The target is a VIT domain-containing protein from Glomeromycetes, with this sequence: MSTYGLCFSTEIGINPIPLRNVIIGAKIVDMIAEVTIRQTYKNVERDTIEAFYKFPIYEAAAICEFEVEIDGRKIKGIVKESKEAAKEYTEEVQKGHGAYLLESESEDVFQCSVGNITSGQTVVIKITYVTELKHDSESEKI

The starting design is a 75-residue minibinder: EEEEEEEEIEIEFTIEDPDAEELEEVLAEMIARLRRALKNATDGEIKIQISFQNSNFLEFVLRLTRRILRALARA

The predicted pose of the binder on its target:
């Protein structure tokens, strides 16, 4: 079973960060849907954690927007294209700041390092993707 | 042709400590409401808000989203 959403690592394994609220928005024009999923998470651990985010990419979907907010403030997004980006992310995390690092994504999974989340902080993840509306005769129930 | 047929569909519900049976009932009801609302329009905006107290249900949200998109494709 794959773990999706906002998570952090421990010596034992990967732990999910509790999800408190979700808003699903979809704009639909003919056969095209733009879907935005806004997810609100809370760090209920006593310690600061370094979090990461995983999101499944379903059939022909394309991620077109990704934003992270911590306690209502948008944090710095860094696109990993070089060693400079990884260094910048590490420096922000060592300062105790929030930051996120967009890394490579596979065909099936979007993944992003999110950095420091202190105890009790609220993290809002907003991910937007575009997909085609497709007929599926083999799945007849909706 | 008037645009009164195209409207934003807003559905909000709160899931608090549901068991599996409660979750399936809510999902079935929500899908039935969405199918009724969507039969009159091909374009529009859908907004669904879900609140959790003690649970992590991202996979439910993803499954719901896929069911919504499938319902639209059958139109």
């Amino acid at each position: 079973m794959s773990t999706y959403g906002l998570c952090f690592s421990t010596e034992i394994g990967i732990n999910p960060i509790p999800l408190r609220n979700v808003i699903i928005g979809a704009k639909i024009v003919d056969m095209i849907a733009e879907v935005t999923i806004r997810q609100t998470y809370k760090n209920v651990e006593r310690d600061t954690i370094e979090a990461f985010y995983k999101f499944p990419i379903y059939e022909a979907a394309a991620i077109c927007e990704f934003e992270v907010e911590i306690d209502g403030r948008k944090i710095k997004g860094i696109v990993k294209e070089s060693k400079e980006a990884a260094k910048e992310y590490t420096e922000e995390v060592q300062k105790g700041h929030g930051a996120y690092l967009l890394e490579s994504e596979s065909e099936d999974v979007f993944q992003c390092s999110v950095g420091n989340i202190t105890s009790g902080q609220t993290v809002v993840i907003k991910i937007t993707y575009v997909t085609e509306l497709k007929h599926d005769s083999e799945s007849e129930k909706i | 042709e008037e645009e009164e047929e195209e409207e934003e569909i807003e559905i909000e519900f709160t899931i608090e400590d549901p068991d599996a049976e409660e979750l399936e009932e809510v999902l079935a009801e929500m899908i039935a409401r969405l199918r009724r609302a969507l039969k009159n329009a091909t374009d529009g905006e859908i907004k669904i808000q879900i609140s959790f107290q003690n649970s992590n249900f991202l996979e439910f949200v993803l499954r719901l989203t896929r069911r919504i998109l499938r319902a639209l494709a059958r139109a």

The site is a strand edge, target R20 to V29, and the largely hydrophobic surface beside it. The binder's second strand pairs with that edge through backbone hydrogen bonds, while its second helix lies across target Y4, V35, F55 and L133. All structures and outcomes here are computed, and none comes from a measurement. Each variant is built on the best design so far, the parent sequence, and compared with it.

What happens when the binder takes I46Y, N56F and L72K together? Strand residue I46 pairs with target A26, both I46 and helix residue L72 rest on target I28, and loop residue N56 grazes target P16, I17 and L19. The variant is predicted to be deleterious. It has no reliable docked structure, so crowding or charge near target I28 is only a possible cause.

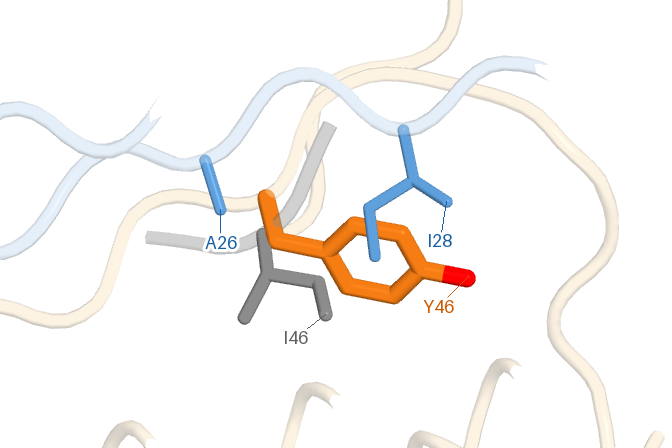
I46Y beside target A26 and I28, with the old side chain gray, the new one orange and target residues blue. Only one of the repeated predictions is pictured each time, with dashes for its possible hydrogen bonds; only those that persist from model to model count as bonds in the text.

How does L58N fare, at a helix position that sits against target Y4, L19 and Q39? It is computed to be unfavorable, and the binder can no longer be placed with confidence. A polar amide probably makes a poor substitute for leucine in this partly greasy pocket.

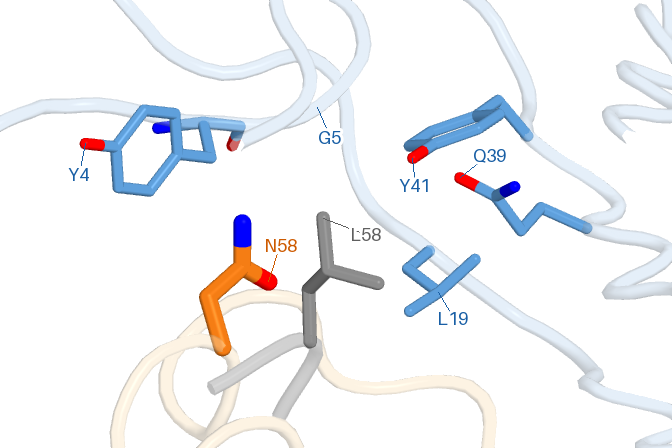
L58N laid onto the parent's pose, with target Y4, G5, L19, Q39 and Y41.

What about I50L, F57L and R74V? The I50 backbone bonds to target N21 and V22, while F57 brushes target L19 and R74 brushes target H135 and D136. The combination is predicted to be neutral, so the starting design remains the parent sequence. L50 keeps the backbone bonds, and the other two positions seem to have had little contact to lose.

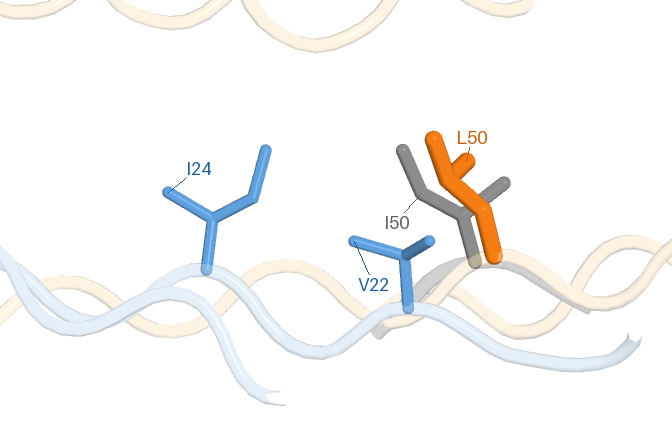
I50L next to target V22 and I24.

What do E45Q, S55V and L58F do? Strand residue E45 leans on target K27, loop residue S55 skims target L19, and L58 meets target Y4, L19 and Q39. This variant is predicted to be strongly beneficial and becomes the parent sequence. F58 additionally reaches target G5, I37 and F55, V55 settles against target L19, and Q45 now meets target V29.

The strand also slides by two residues into a new register, meaning a new set of backbone partners: binder I46, I48 and I50 pair with target I28, A26 and I24. Fuller hydrophobic packing may favor this arrangement, though the three mutations cannot be credited separately.

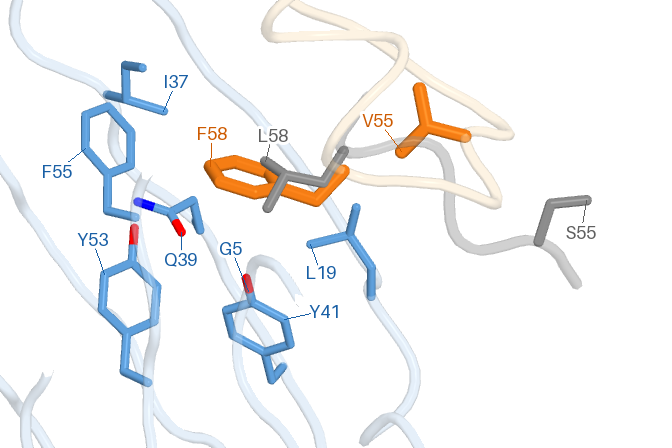
L58F and S55V among target G5, L19, I37, Q39, Y41, Y53 and F55.

Where do I50E, F57Y and L69F lead? I50 pairs with target I24, F57 grazes target L19, and helix residue L69 lies against target L133. The result is computed to be strongly unfavorable, with no dependable pose. A charge beside the hydrophobic strand edge is one suspect, and a bulky ring at 69 is another.

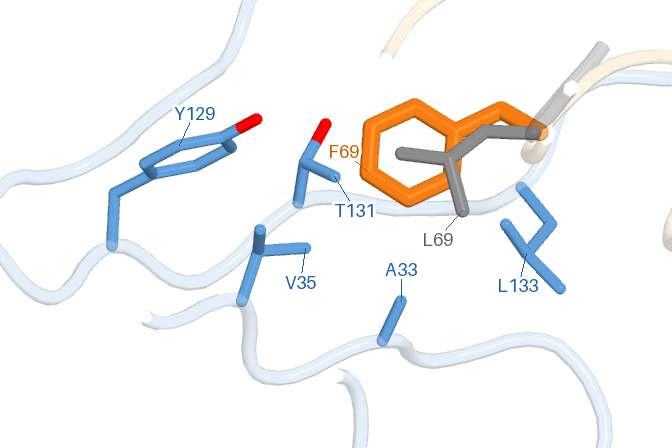
L69F with target A33, V35, Y129, T131 and L133.

How do I50V, S51E and L72M compare? I50 has its backbone bond to target I24, S51 lightly touches target V22 and I23, and L72 just reaches target I28. The variant is predicted to be deleterious. M72 gains packing against target A26 and I28, but V50 loses the backbone bond and binder F52 comes off target I24. The losses along the strand apparently outweigh the helix's gains.

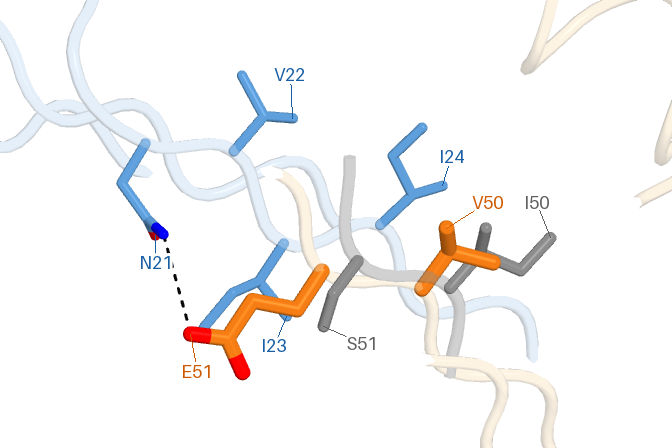
I50V and S51E along target N21, V22, I23 and I24.

What if the strand carries Q45I, K47F and I50L? Q45 rests on target V29, K47 skims target A26 and K27, and I50 pairs with target I24. This is computed to be strongly unfavorable. F47 finds target G25, but the strand slips back to its starting register, which probably undoes the earlier gain.

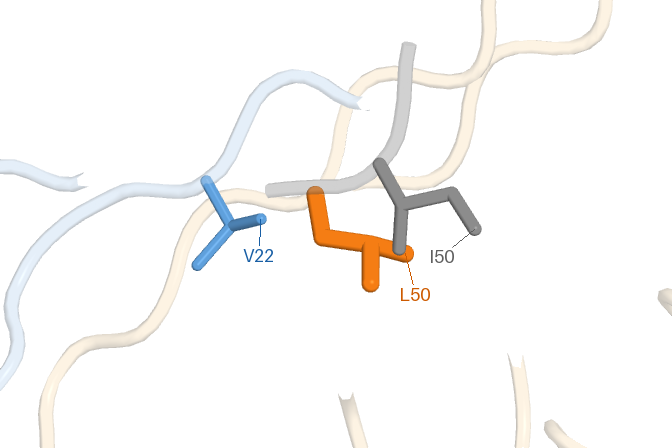
I50L near target V22, with the parent binder laid onto the new pose.

What does T65L do, where the helix's threonine contacts target I24? It is predicted to be beneficial and joins the parent sequence. Leucine keeps that contact and extends to target I37, although binder F58 and V61 give up some packing. A longer, wholly nonpolar side chain likely suits these isoleucines better than a short one bearing a hydroxyl.

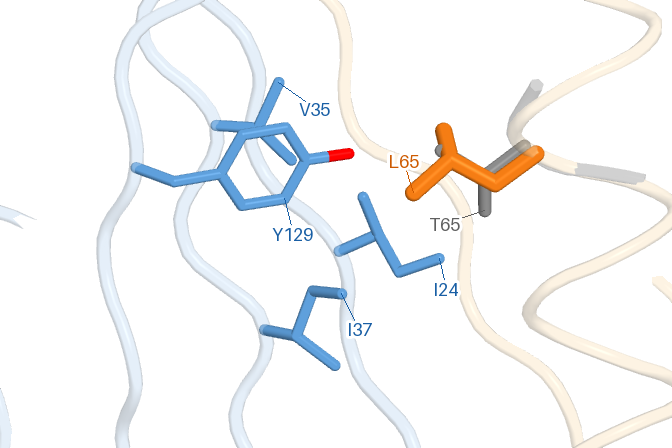
T65L with target I24, V35, I37 and Y129.

How does the design respond to G44I and R66V? Loop residue G44 sits loosely by target I28, V29 and D30, and helix residue R66 lies on target Y58. The pair is predicted to be strongly deleterious. V66 still touches that tyrosine, but I44 bonds to the backbone of target I28 and the old register returns. The newer one may need glycine's flexibility, though neither mutation is tested alone.

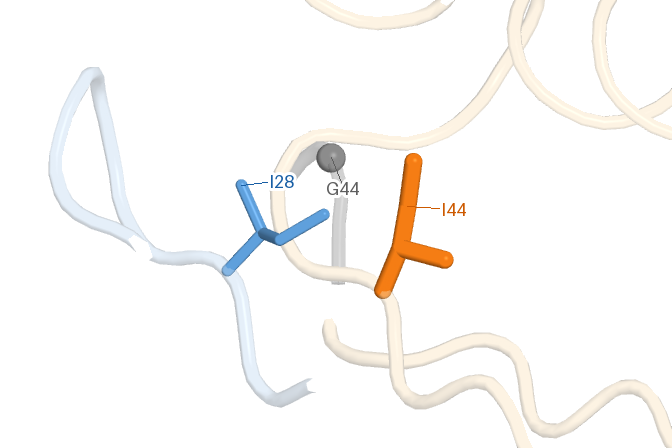
G44I beside target I28, with the parent binder laid onto the new pose.

What comes of L69K, replacing the leucine against target L133? It is computed to be unfavorable. Lysine makes a hydrogen bond to target T131, but target L133 loses its packing with both this position and binder A73. The polar bond seems not to repay the lost hydrophobic contact.

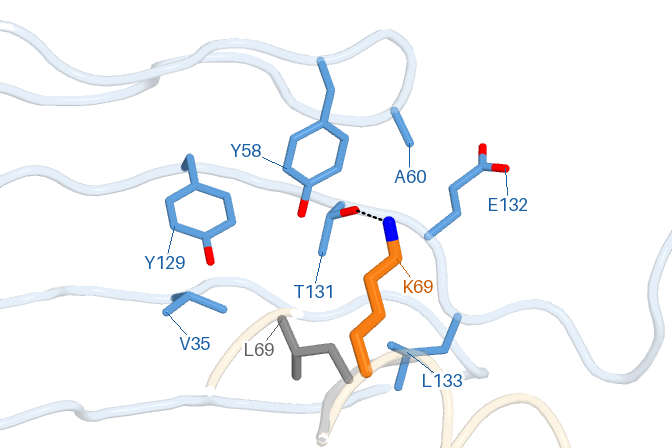
L69K amid target V35, Y58, A60, Y129, T131, E132 and L133.

And I46F, where isoleucine meets target I28 with both backbone and side chain? The mutation is predicted to be strongly deleterious. F46 only grazes target A26 and I28, the binder moves, and its I48 and I50 lose their bonds to target A26 and I24. The ring is probably too bulky here, which would also fit the earlier variant containing I46Y.

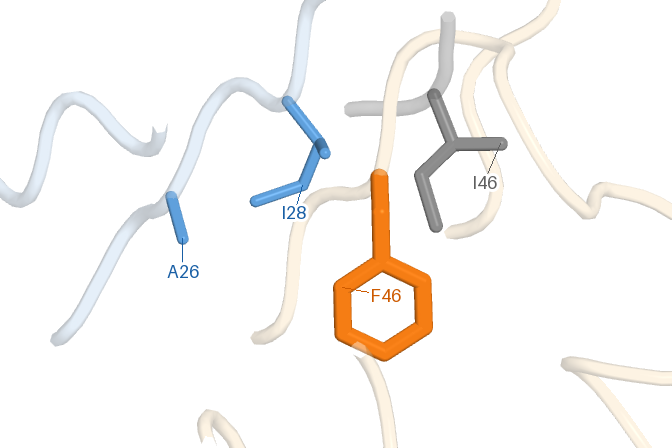
I46F next to target A26 and I28.

What follows from D43E and F52N? Loop residue D43 hardly reaches target D30, whereas F52 pairs with target V22 and covers both it and target I24. The variant is computed to be strongly unfavorable. N52 is left skimming target L19 and R20 as the strand reverts to its first register. Losing the aromatic packing is the likelier cause, but D43E may contribute.

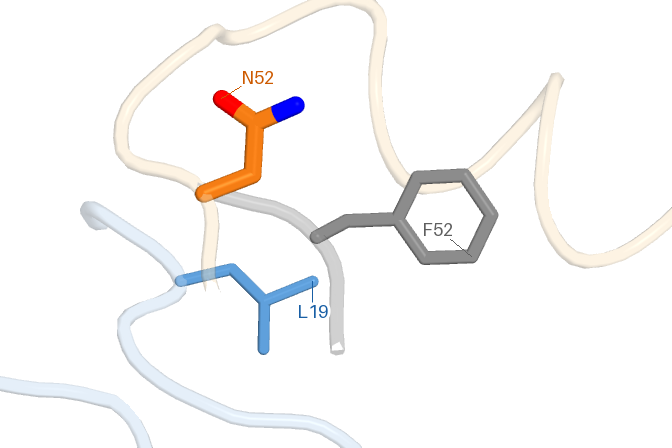
F52N near target L19, with the parent binder laid onto the new pose.

Does R67A matter, at a helix position with no lasting target contact? It is predicted to be strongly deleterious. Alanine makes no lasting contact either, yet the strand falls back to the old register. The contacts at this position do not explain why.

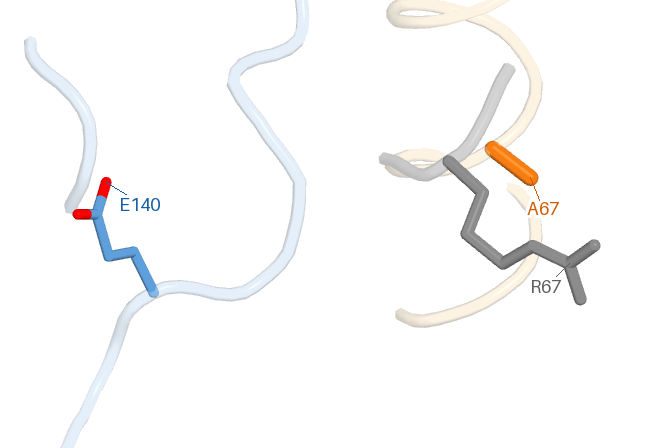
R67A shown with target E140.

What do Q49V and Q53P bring? Strand residue Q49 lies against target I23, and Q53, in the following loop, has no regular partner on the target. The pair is computed to be favorable, and both enter the parent sequence. The new residues touch the target only lightly, but binder V55 gains a backbone bond to target R20 and packing against target N21 and V22. Proline may shape the loop, or valine may steady the strand; this variant does not separate them.

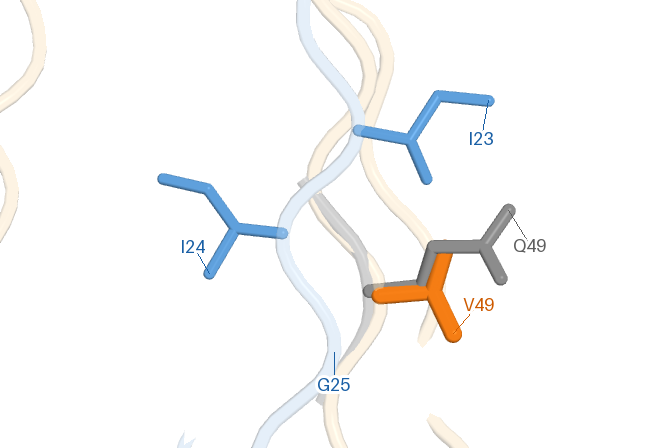
Q49V alongside target I23, I24 and G25.

How do V26G, R36E and L72A play out? V26 and R36, in the binder's first helix, make no sustained target contact, and L72 brushes target I28, M31 and L133. The variant is predicted to be strongly deleterious and yields no trustworthy pose. Glycine could weaken the helix, the charge reversal could disturb the fold, or alanine could leave a gap.

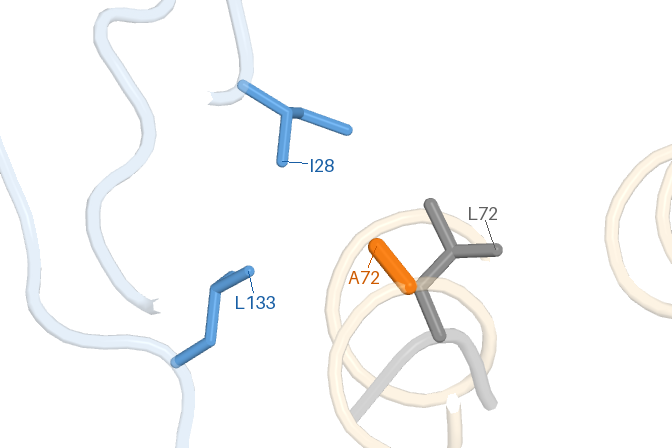
L72A with target I28 and L133.

What about N56K and F57S, at loop positions that both graze target L19? They are predicted to be neutral and are not kept. S57 still grazes that leucine, K56 has no stable contact, and binder V55 loses its bond to target R20. These side chains appear peripheral, and that bond appears dispensable here.

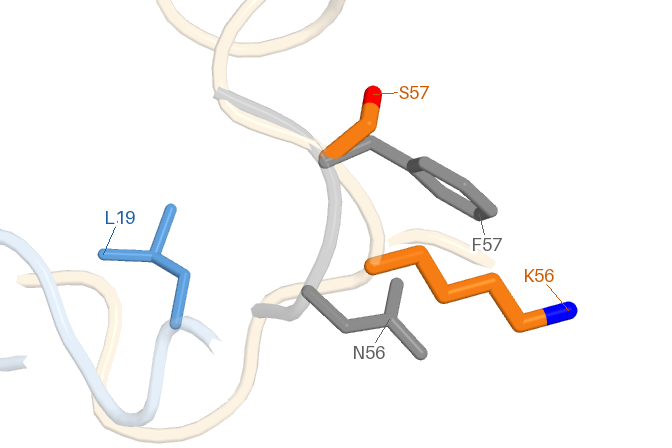
F57S and N56K near target L19.

What is the effect of K47N, where lysine only skims target A26 and K27? It is computed to be strongly unfavorable. N47 ends up by target I24 and G25, with the strand in its starting register. Asparagine is a poor strand former, but the variant containing K47F slipped too, so lysine itself may help set the alignment.

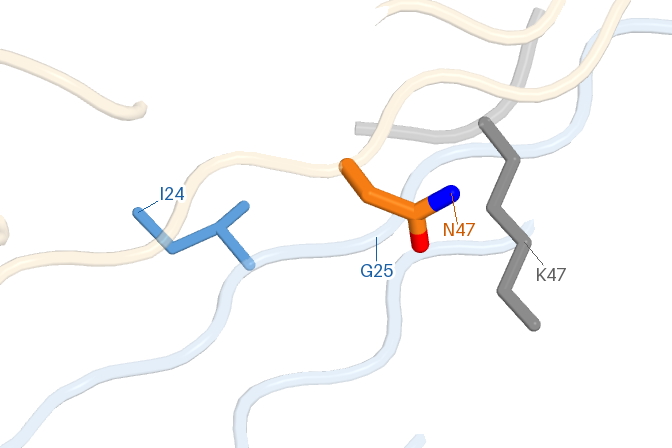
K47N by target I24 and G25, with the parent binder laid onto the new pose.

How does V49L fare, given valine's light contact with target I23 and I24? It is predicted to be neutral, and the parent sequence keeps valine. Leucine makes the same glancing contacts, while binder K47 gains packing on target K27. Valine's particular shape does not seem essential.

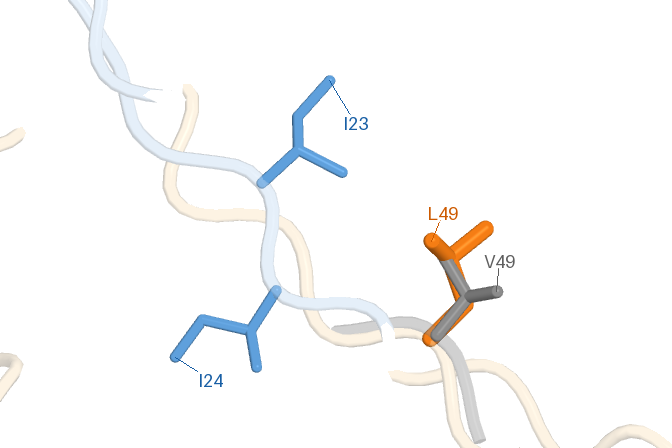
V49L beside target I23 and I24.

What does F58Y do to a ring seated among target Y4, G5, L19, I37, Q39 and F55? It is predicted to be strongly deleterious. The tyrosine forms hydrogen bonds with target Q39 and Y53 but loses target L19 and I37, and binder V55 loses contacts with target R20 and V22. Accommodating the hydroxyl probably pulls the ring from its hydrophobic seat.

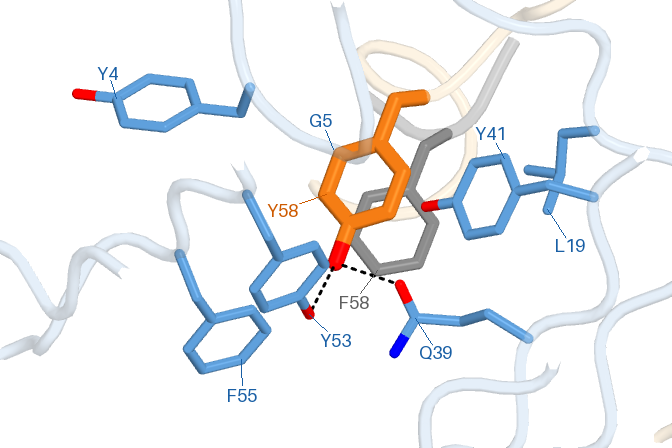
F58Y among target Y4, G5, L19, Q39, Y41, Y53 and F55.

The best design carries E45Q, Q49V, Q53P, S55V, L58F and T65L. It is computed to be far more favorable than the start, with a confidently predicted interface. Its sequence is: EEEEEEEEIEIEFTIEDPDAEELEEVLAEMIARLRRALKNATDGQIKIVISFPNVNFFEFVLRLLRRILRALARA

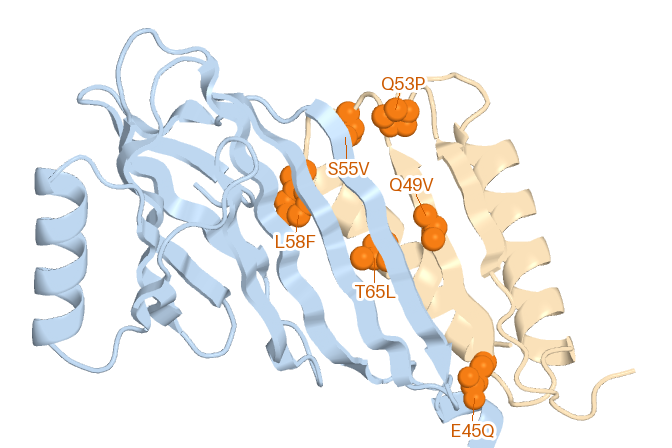
The final complex, with the target pale blue, the binder pale orange and side chains that differ from the start as orange spheres.

For this target, the predictions favor a binder strand whose I46, I48, I50 and F52 pair with target I28, A26, I24 and V22. They prefer isoleucine to a ring at 46, and the best design has an aromatic at 52 and a small hydrophobic residue at 55, against target L19. On the helix, they favor phenylalanine at 58, leucine at 65 against target I24 and I37, and leucine at 69 against target L133. Binder V61, L62 and A73 extend this nonpolar face but are never varied.

The predictions disfavor polar groups at binder positions 58 and 69, even ones that add hydrogen bonds, and mutations that send the strand back to its starting register. They support keeping binder K47, R67 and possibly G44, although these show little contact before being mutated. Binder positions 49, 56 and 57 appear to leave the most room for change.